# Designing a minibinder for the loops of an NlpC/P60 peptidase

A surface made of loops poses an awkward chemical problem. Its amides, charges and exposed backbone are already well solvated, so a binder must replace the water it displaces with well-placed partners while also covering scattered hydrophobic side chains. The site here was such a surface, on a putative phage cell wall peptidase of the NlpC/P60 family from an unclassified Methylibium.

The target sequence, possibly one domain of the protein: MNRAQVVAAARGWIGTPYQHQQRLKGVAVDCAGLVIGVARELGIVPPEMDVTGYLRLPDGASLIAYCDQFMTRVPLIEAMPGDVPVVCHPRSPRRHAAHMGIFGDYPGGLSLIHANGTKVVEHRFDEDTRSRTLQVYRMPGVE

The starting 65-residue minibinder: QNENSKSMKEKKEILKKVKKAAEESGDKNTIRQYKRMLREYNYLKKKGIKTDDYYSEELQKFDRQ

This is the structural model for those sequences.
Amino acid sequence: MNRAQVVAAARGWIGTPYQHQQRLKGVAVDCAGLVIGVARELGIVPPEMDVTGYLRLPDGASLIAYCDQFMTRVPLIEAMPGDVPVVCHPRSPRRHAAHMGIFGDYPGGLSLIHANGTKVVEHRFDEDTRSRTLQVYRMPGVE
Amino acid sequence: QNENSKSMKEKKEILKKVKKAAEESGDKNTIRQYKRMLREYNYLKKKGIKTDDYYSEELQKFDRQ
């Protein structure tokens, strides 16, 4: 599995409307649903793999625990397209892990592909988002 | 326009598409996700809420049910 395949799969979800705990490409998805959906499409996890019952604003520890179970930690300075950043909400005084996406490739740096509160979008991975990144993950078997 | 919220009208349209996906697939997980979204939608309607705001306290309460 190469990084371009991960990025291309994630881009296929752009425009999918946001809905908590949904995993339906082109129909409805949340931040974790994008990552799970891409992993399913690429055969990285089985098609029945899912994580349910989590809060839309989690306490931080559970999101990191799930990511640790399924992926490998990568330092942010070593992050590459196809890697999975976990971020805190803007203005969060506690810096709780609450959101995630998939890095893409833009000229001059990384982009972020993620389900925001309305839909899946891609935009430049800017300094504000970088400052809110708590951990980066790499999916198994991605080169 | 607001990246953190959508109208209840928009949410209803998404719910219709999720319902159609569940009916067409027959997949147990897709049906469960539809039923959860339907309960969420009805919860917001009962409370008189006009927008589905990602950060809302009411949605956090719903999640804990």

All structures and binding outcomes here were computed, and none was checked by experiment. A script made each variant from the best design so far, called the incumbent. Target residues are always labelled as such, and all others belong to the binder.

## Helix 3 and the target's Arg56 loop

The first variant combined Lys11Tyr in helix 1 with Leu59Ile and Gln60Leu in helix 3, and predicted affinity decreased. Each position kept its partner: Tyr11 still hydrogen-bonded to target Gln19, while Ile59 and Leu60 lay against target Arg56 and Leu57, respectively. Nearby, Tyr54 lost its packing against target Leu57 and His89, a possible cost that could not be traced to any one substitution.

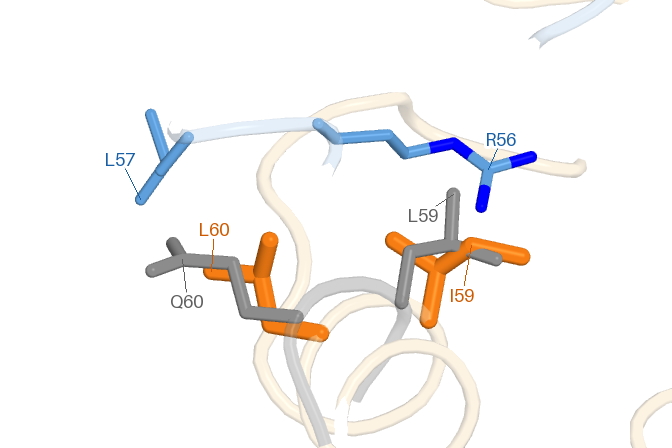
Gln60Leu and Leu59Ile beside target Arg56 and Leu57, with old side chains in gray, new ones in orange and target residues in blue. The close-ups each come from a single predicted structure, whose polar contacts are dashed; some don't hold up in repeat predictions, and the text doesn't count them.

Leu59Glu alone was predicted to diminish binding greatly. Leucine had rested against target Arg56, and although glutamate might seem a natural partner for arginine, the variant could not be placed reliably on the target. Arginine also offers a hydrocarbon stem, so this position may have depended on nonpolar contact.

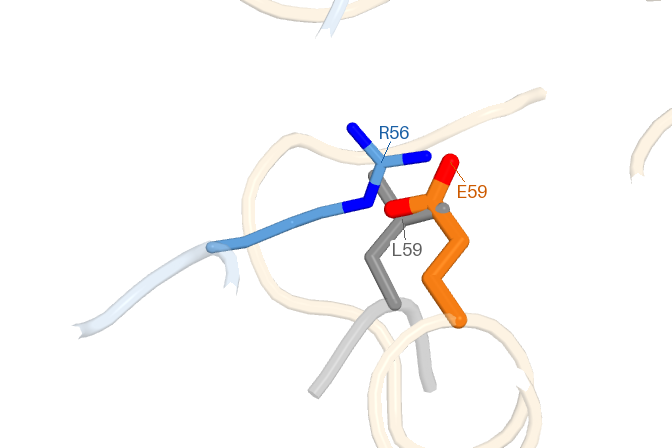
Leu59Glu next to target Arg56.

With Met37Val in helix 2, Tyr54Met in the following loop and Leu59Gly, predicted affinity fell. Val37 preserved the contact with target Gln19, while Gly59 traded side-chain packing for a backbone hydrogen bond to target Arg56. Tyr54 had touched target Tyr18, Leu57 and His89 and bonded to the backbone of target Arg56, whereas Met54 reached only target His89. Thinner packing was a plausible cause.

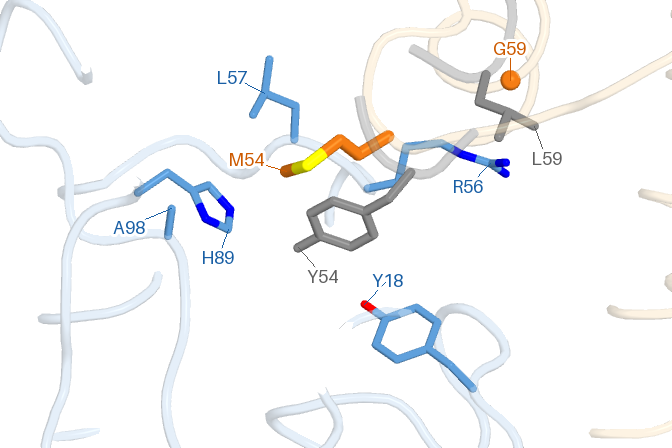
Tyr54Met and Leu59Gly among target Tyr18, Arg56, Leu57 and His89.

## The N-terminal segment and helices 1 and 2

Glu3Asp, Ala21Phe and Arg36Ser together produced a large decrease in predicted affinity. In the N-terminal loop, Glu3 had paired its backbone with those of target Gly117 and Thr118. Ala21 in helix 1 had only grazed target Leu24, as Arg36 in helix 2 had grazed target His20 and Gln21. No dependable bound arrangement emerged, leaving the cause unresolved.

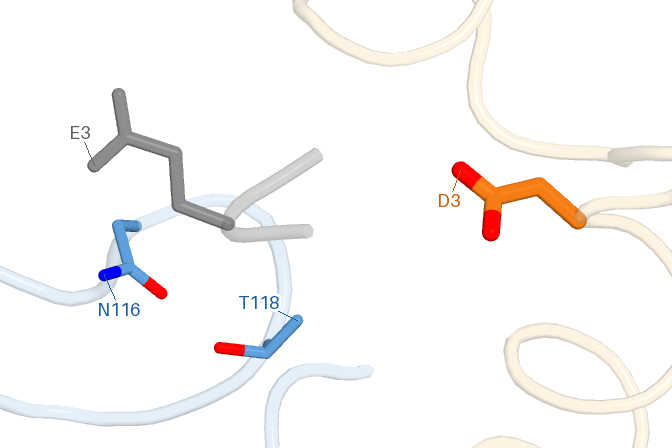
Glu3Asp near target Asn116 and Thr118, with the variant laid onto the earlier design's pose.

A variant carrying Asn2Asp, Arg36Gln and Gln60Met was predicted to diminish binding. Position 2 stayed at the fringe, Gln36 settled against target Gln21, and Met60 maintained contact with target Leu57. The cost may have arisen elsewhere, since Val18 left target Gln22 and Tyr54 again lost target Leu57 and His89.

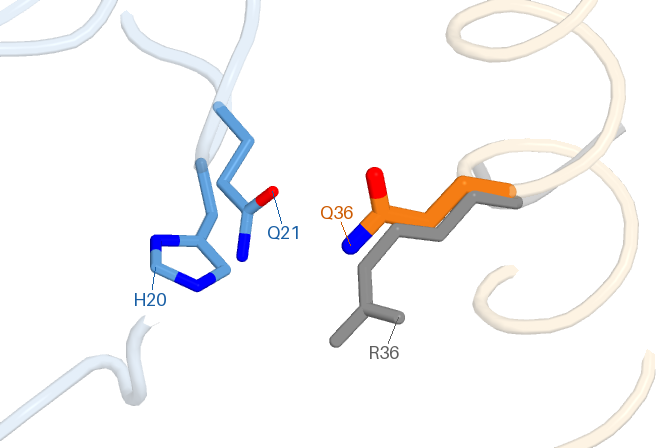
Arg36Gln beside target His20 and Gln21.

Lys6Ser, in the binder's strand, lowered predicted affinity. Lysine had hydrogen-bonded to the backbone of target Tyr18, but serine, probably too short to span the gap, found no lasting partner. The backbone bonds from Glu3 to target Gly117 and Thr118 also disappeared, suggesting that Lys6 helped hold the N-terminal segment in place.

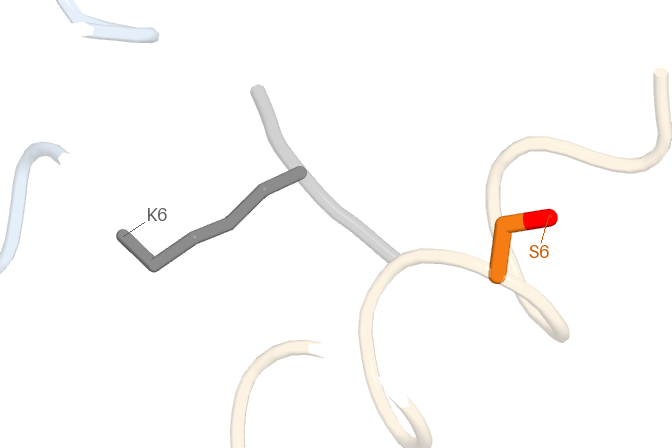
Lys6Ser, with the old binder laid onto the new pose and no target residue near enough to draw.

Gln33Asn, in helix 2, was predicted to boost binding greatly. Gln33 had offered only a backbone hydrogen bond to target Gln22. Asn33 kept it, nestled against target Gln21, and hydrogen-bonded to that residue's backbone and side chain as well as to target Asp50. Its neighbours joined in: Asn29 bonded to the backbone of target Glu48, and Arg32 formed a salt bridge with target Asp50 while leaning on target Thr52. Removing a methylene apparently put the amide where the target's polar groups could use it. This variant replaced the starting design as the incumbent.

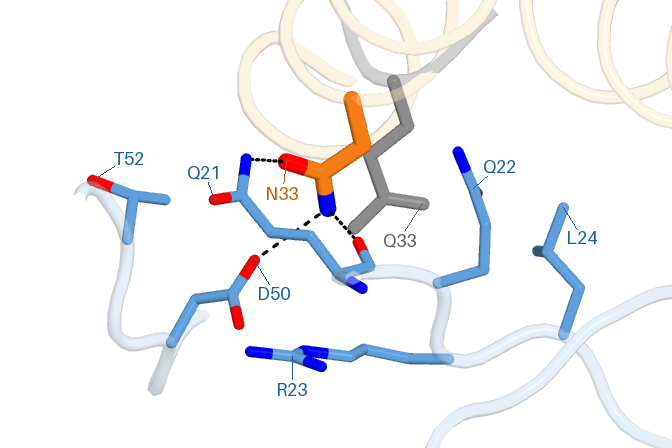
Gln33Asn among target Gln21, Gln22, Asp50 and Thr52.

When Glu3Gln, Arg36Leu and Tyr54Met were added, predicted affinity increased. Gln3 retained the backbone bonds to target Thr118. Leu36 lay against target Gln21, as Arg36 had in the incumbent, but no longer placed a positive charge near target Arg56. Met54 gave up the tyrosine's broad network and touched only target Arg56. Relief of charge repulsion may have outweighed that loss, although no substitution was tested alone. All three were carried forward with Asn33 in the new incumbent.

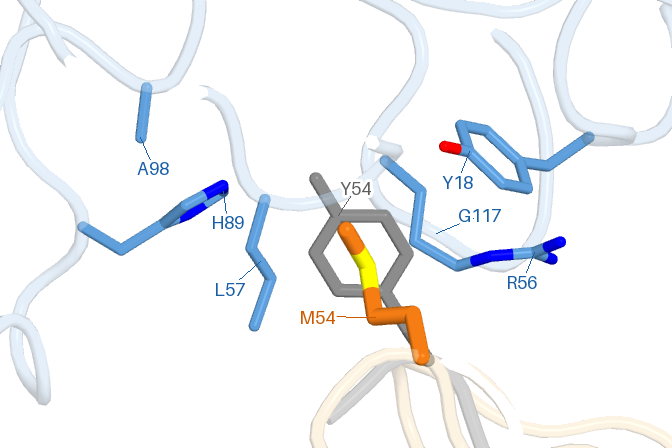
Tyr54Met amid target Tyr18, Arg56, Leu57, His89 and Gly117.

## The binder's loops and strand

Tyr55Thr, in the loop before helix 3, decreased predicted affinity. The tyrosine had spread across target Leu57, His89 and Arg91 and hydrogen-bonded to the histidine. Threonine made no persistent contact, the binder shifted, and Glu40 lost its bond to target Gln19. The large ring therefore seemed to help set the binder's position.

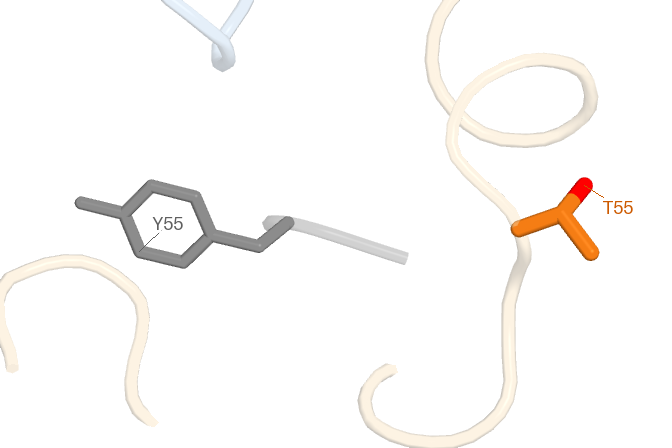
Tyr55Thr, with the old binder superposed on the new pose and no target residue within drawing range.

Ser5Arg left predicted affinity essentially unchanged, and the incumbent stayed. This strand serine had only brushed target Gly117 and Thr118, and arginine found no stable partner, so little was lost or gained.

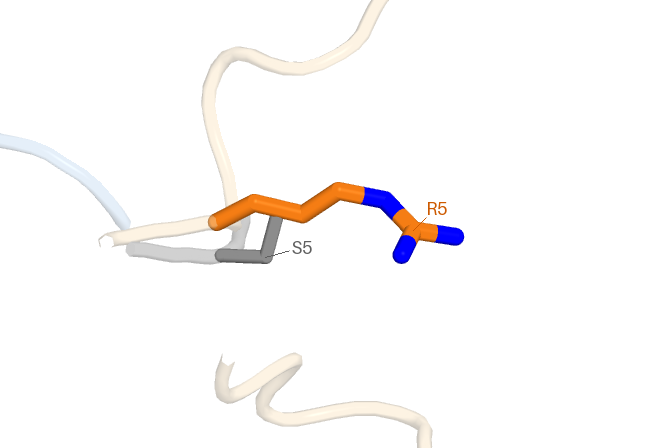
Ser5Arg, with no target residue close enough to be shown.

Asn4His made little difference to predicted binding and was not kept. Asn4 had hovered near target Arg91 and the target loop from Asn116 to Thr118. Histidine added a hydrogen bond to the backbone of target Asn116, but such a bond may merely replace one made with water.

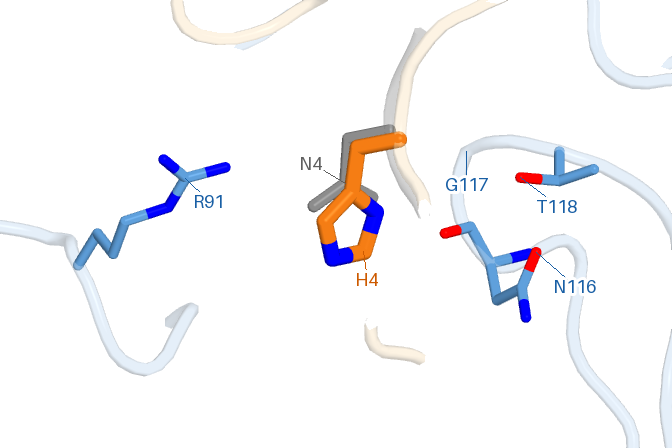
Asn4His near target Arg91, Asn116, Gly117 and Thr118.

## The faces of helices 2 and 3

Glu40Lys, Tyr55Glu and Leu59Phe were together predicted to diminish binding sharply. From helix 2, Glu40 had hydrogen-bonded to target Gln19 and formed a salt bridge with target Arg56, whereas lysine confronted that arginine with a like charge. Glu55 lost the tyrosine's contacts, though Phe59 still met target Arg56. The binder shifted and Asp63 lost its own salt bridge to the arginine, so several losses probably compounded.

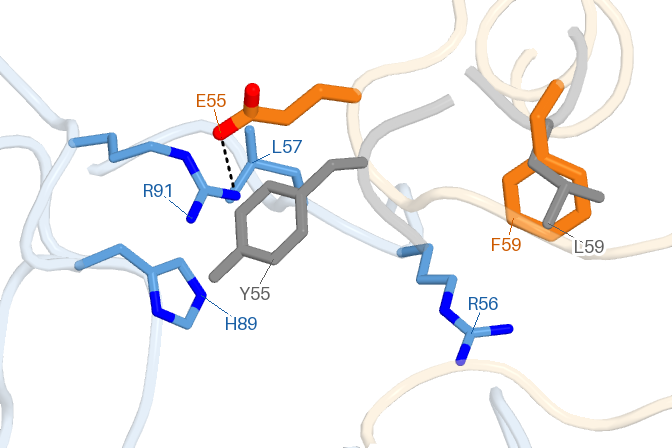
Tyr55Glu and Leu59Phe with target Arg56, Leu57, His89 and Arg91.

With Tyr34Gln, Leu36Met and Phe62Pro, predicted affinity dropped steeply. Leu36 had rested on target Gln21, while Tyr34 and Phe62 had only skimmed target Gln22 and Arg56, respectively. The variant yielded no trustworthy complex. Proline may have disrupted helix 3, or losing the aromatic rings may have loosened the fold, but the contacts could not settle this.

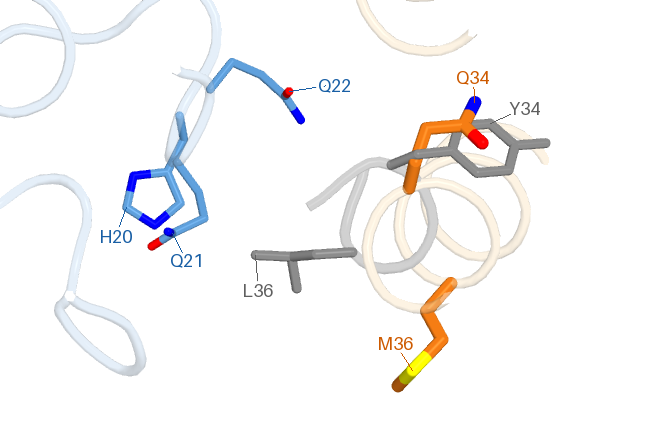
Leu36Met and Tyr34Gln near target His20, Gln21 and Gln22, with the variant laid onto the earlier design's pose.

Combining Glu40Phe, Tyr55Thr and Asp63Glu greatly decreased predicted affinity. Glu63 reproduced the aspartate's contacts with target Leu55 and Arg56, including the salt bridge. Phe40, however, replaced its predecessor's polar bonds with simple packing against target Arg56, and Thr55 again lacked a steady partner. These two were the likelier sources of the loss.

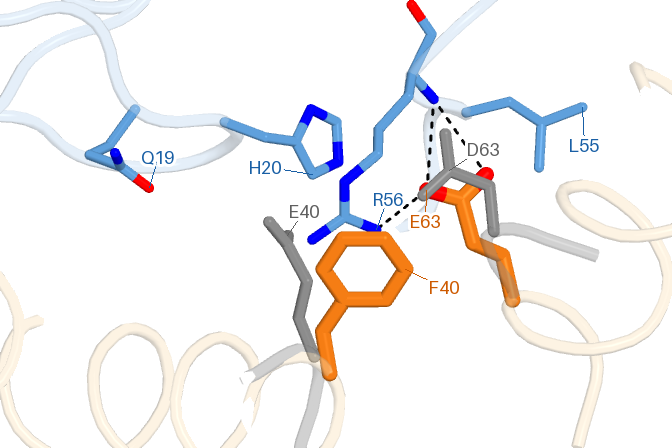
Asp63Glu and Glu40Phe beside target Gln19, His20, Leu55 and Arg56.

Leu59Trp was predicted to diminish binding. Tryptophan covered target Arg56 as leucine had, but Tyr55 lost its hydrogen bond to target His89 and its contact with target Arg91. The bulkier side chain probably disturbed its neighbour, suggesting that size mattered here as well as hydrophobicity.

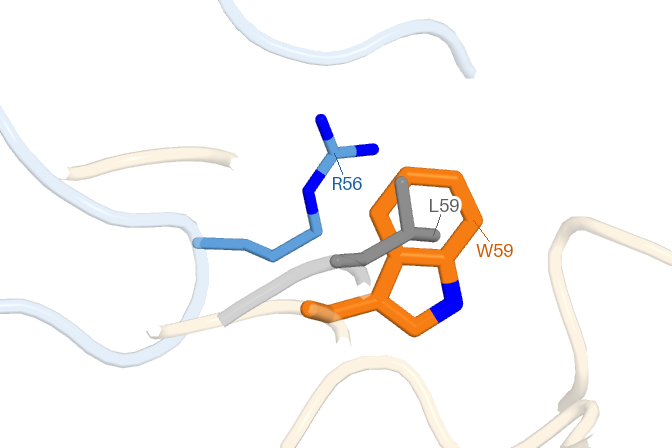
Leu59Trp against target Arg56.

After Asn33Glu, predicted affinity decreased. Only the backbone bond to target Gln22 survived, and the bonds to target Gln21 and Asp50 vanished. Glutamate is longer than asparagine and lacks its side-chain hydrogen-bond donor, and here it put a negative charge beside target Asp50. Each difference plausibly contributed.

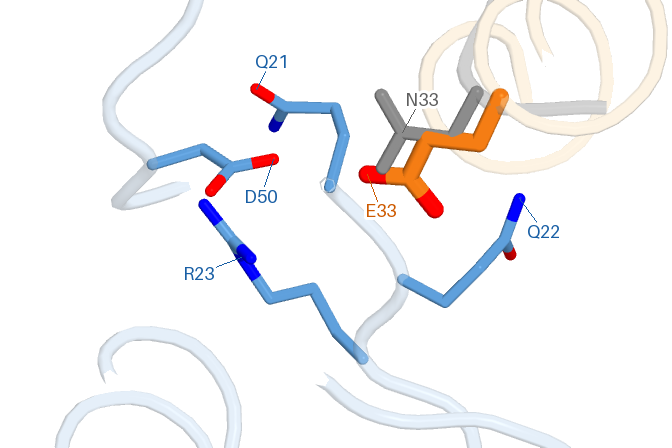
Asn33Glu among target Gln21, Gln22, Arg23 and Asp50.

## Around target Thr118 and Gln19

Asn4Glu had no appreciable effect on predicted affinity, so the incumbent stood. Like asparagine, glutamate made only glancing contact with target Thr118, consistent with a tolerant position at the rim.

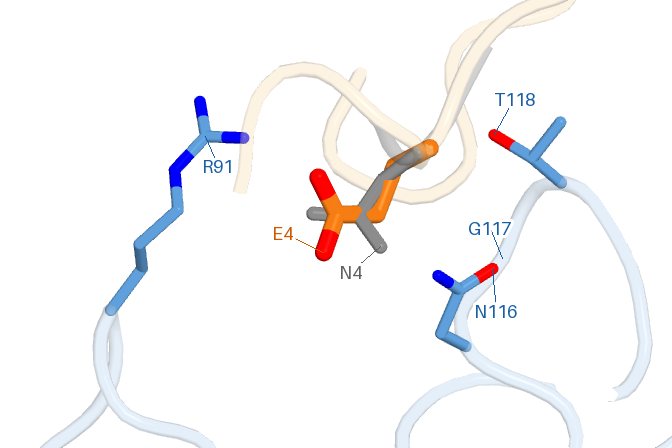
Asn4Glu near target Arg91, Asn116, Gly117 and Thr118.

With Gln3Asn, predicted binding held roughly level, and Gln3 was retained. The backbone-to-backbone pairing with target Thr118 was lost, but the main chain of Asn3 still bonded to that residue. Contact through the main chain may explain why either amide served.

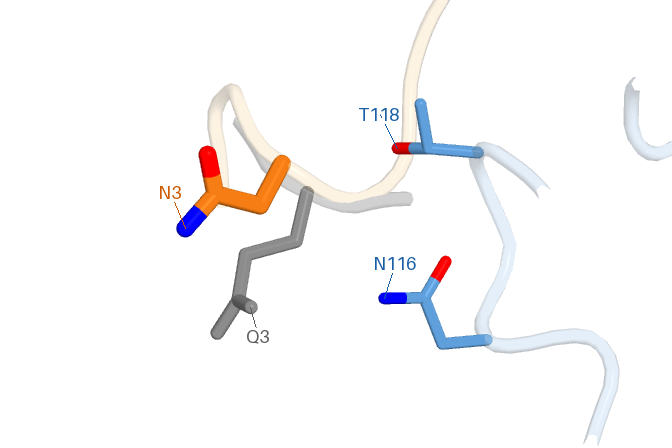
Gln3Asn beside target Asn116 and Thr118.

Glu40Ala was predicted to diminish binding. Alanine could keep neither the hydrogen bond to target Gln19 nor the salt bridge to target Arg56, and Lys11 now sat close to that arginine's like charge. This single substitution supported a role for the carboxylate that the combined variants had only suggested.

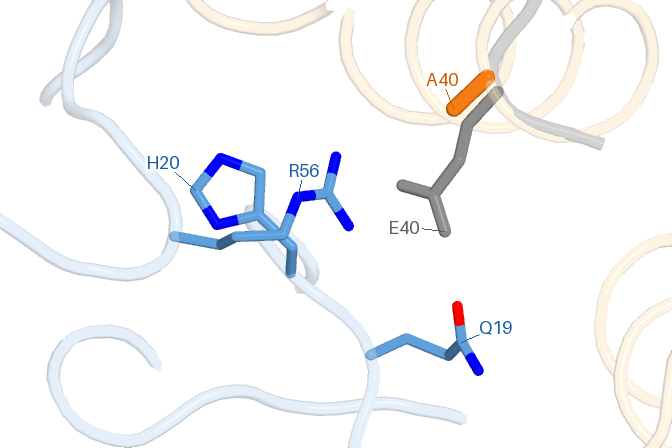
Glu40Ala with target Gln19, His20 and Arg56.

## The whole interface

The best design overall carried Glu3Gln, Gln33Asn, Arg36Leu and Tyr54Met. Its interface was modelled with confidence, and its predicted affinity was far above that of the starting design.

Its sequence: QNQNSKSMKEKKEILKKVKKAAEESGDKNTIRNYKLMLREYNYLKKKGIKTDDMYSEELQKFDRQ

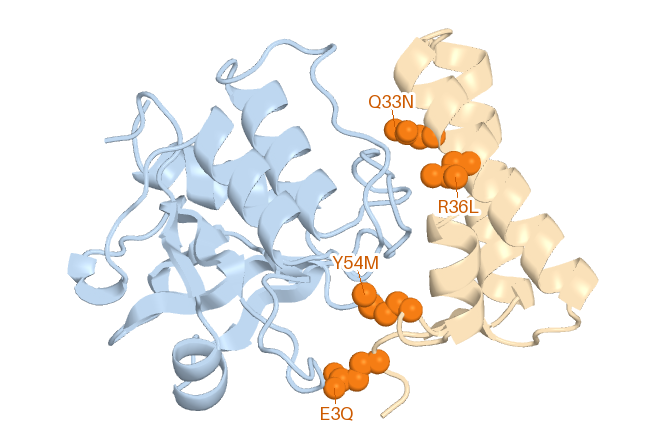
The whole final complex, with the target in pale blue, the binder in pale orange and side chains that differ from the start as orange spheres.

The predictions favored a short, neutral amide at position 33, able to bond with target Gln21 and Asp50, with Asn29 and Arg32 alongside. Around target Arg56, they favored a carboxylate at position 40 and a moderately sized hydrophobic side chain, leucine, at 59. Asp63 supplied another salt bridge and Leu36 a neutral neighbour, though neither was tested alone. Tyrosine suited position 55, against target Leu57, His89 and Arg91, and the long reach of lysine suited position 6. Positions 3 to 5 tolerated the single substitutions tried.

The predictions argued against an acid at 33 or 59, tryptophan's bulk at 59, and small side chains at 6, 40 or 55. Less directly, through combined substitutions, they also argued against proline in helix 3 and positive charge near target Arg56.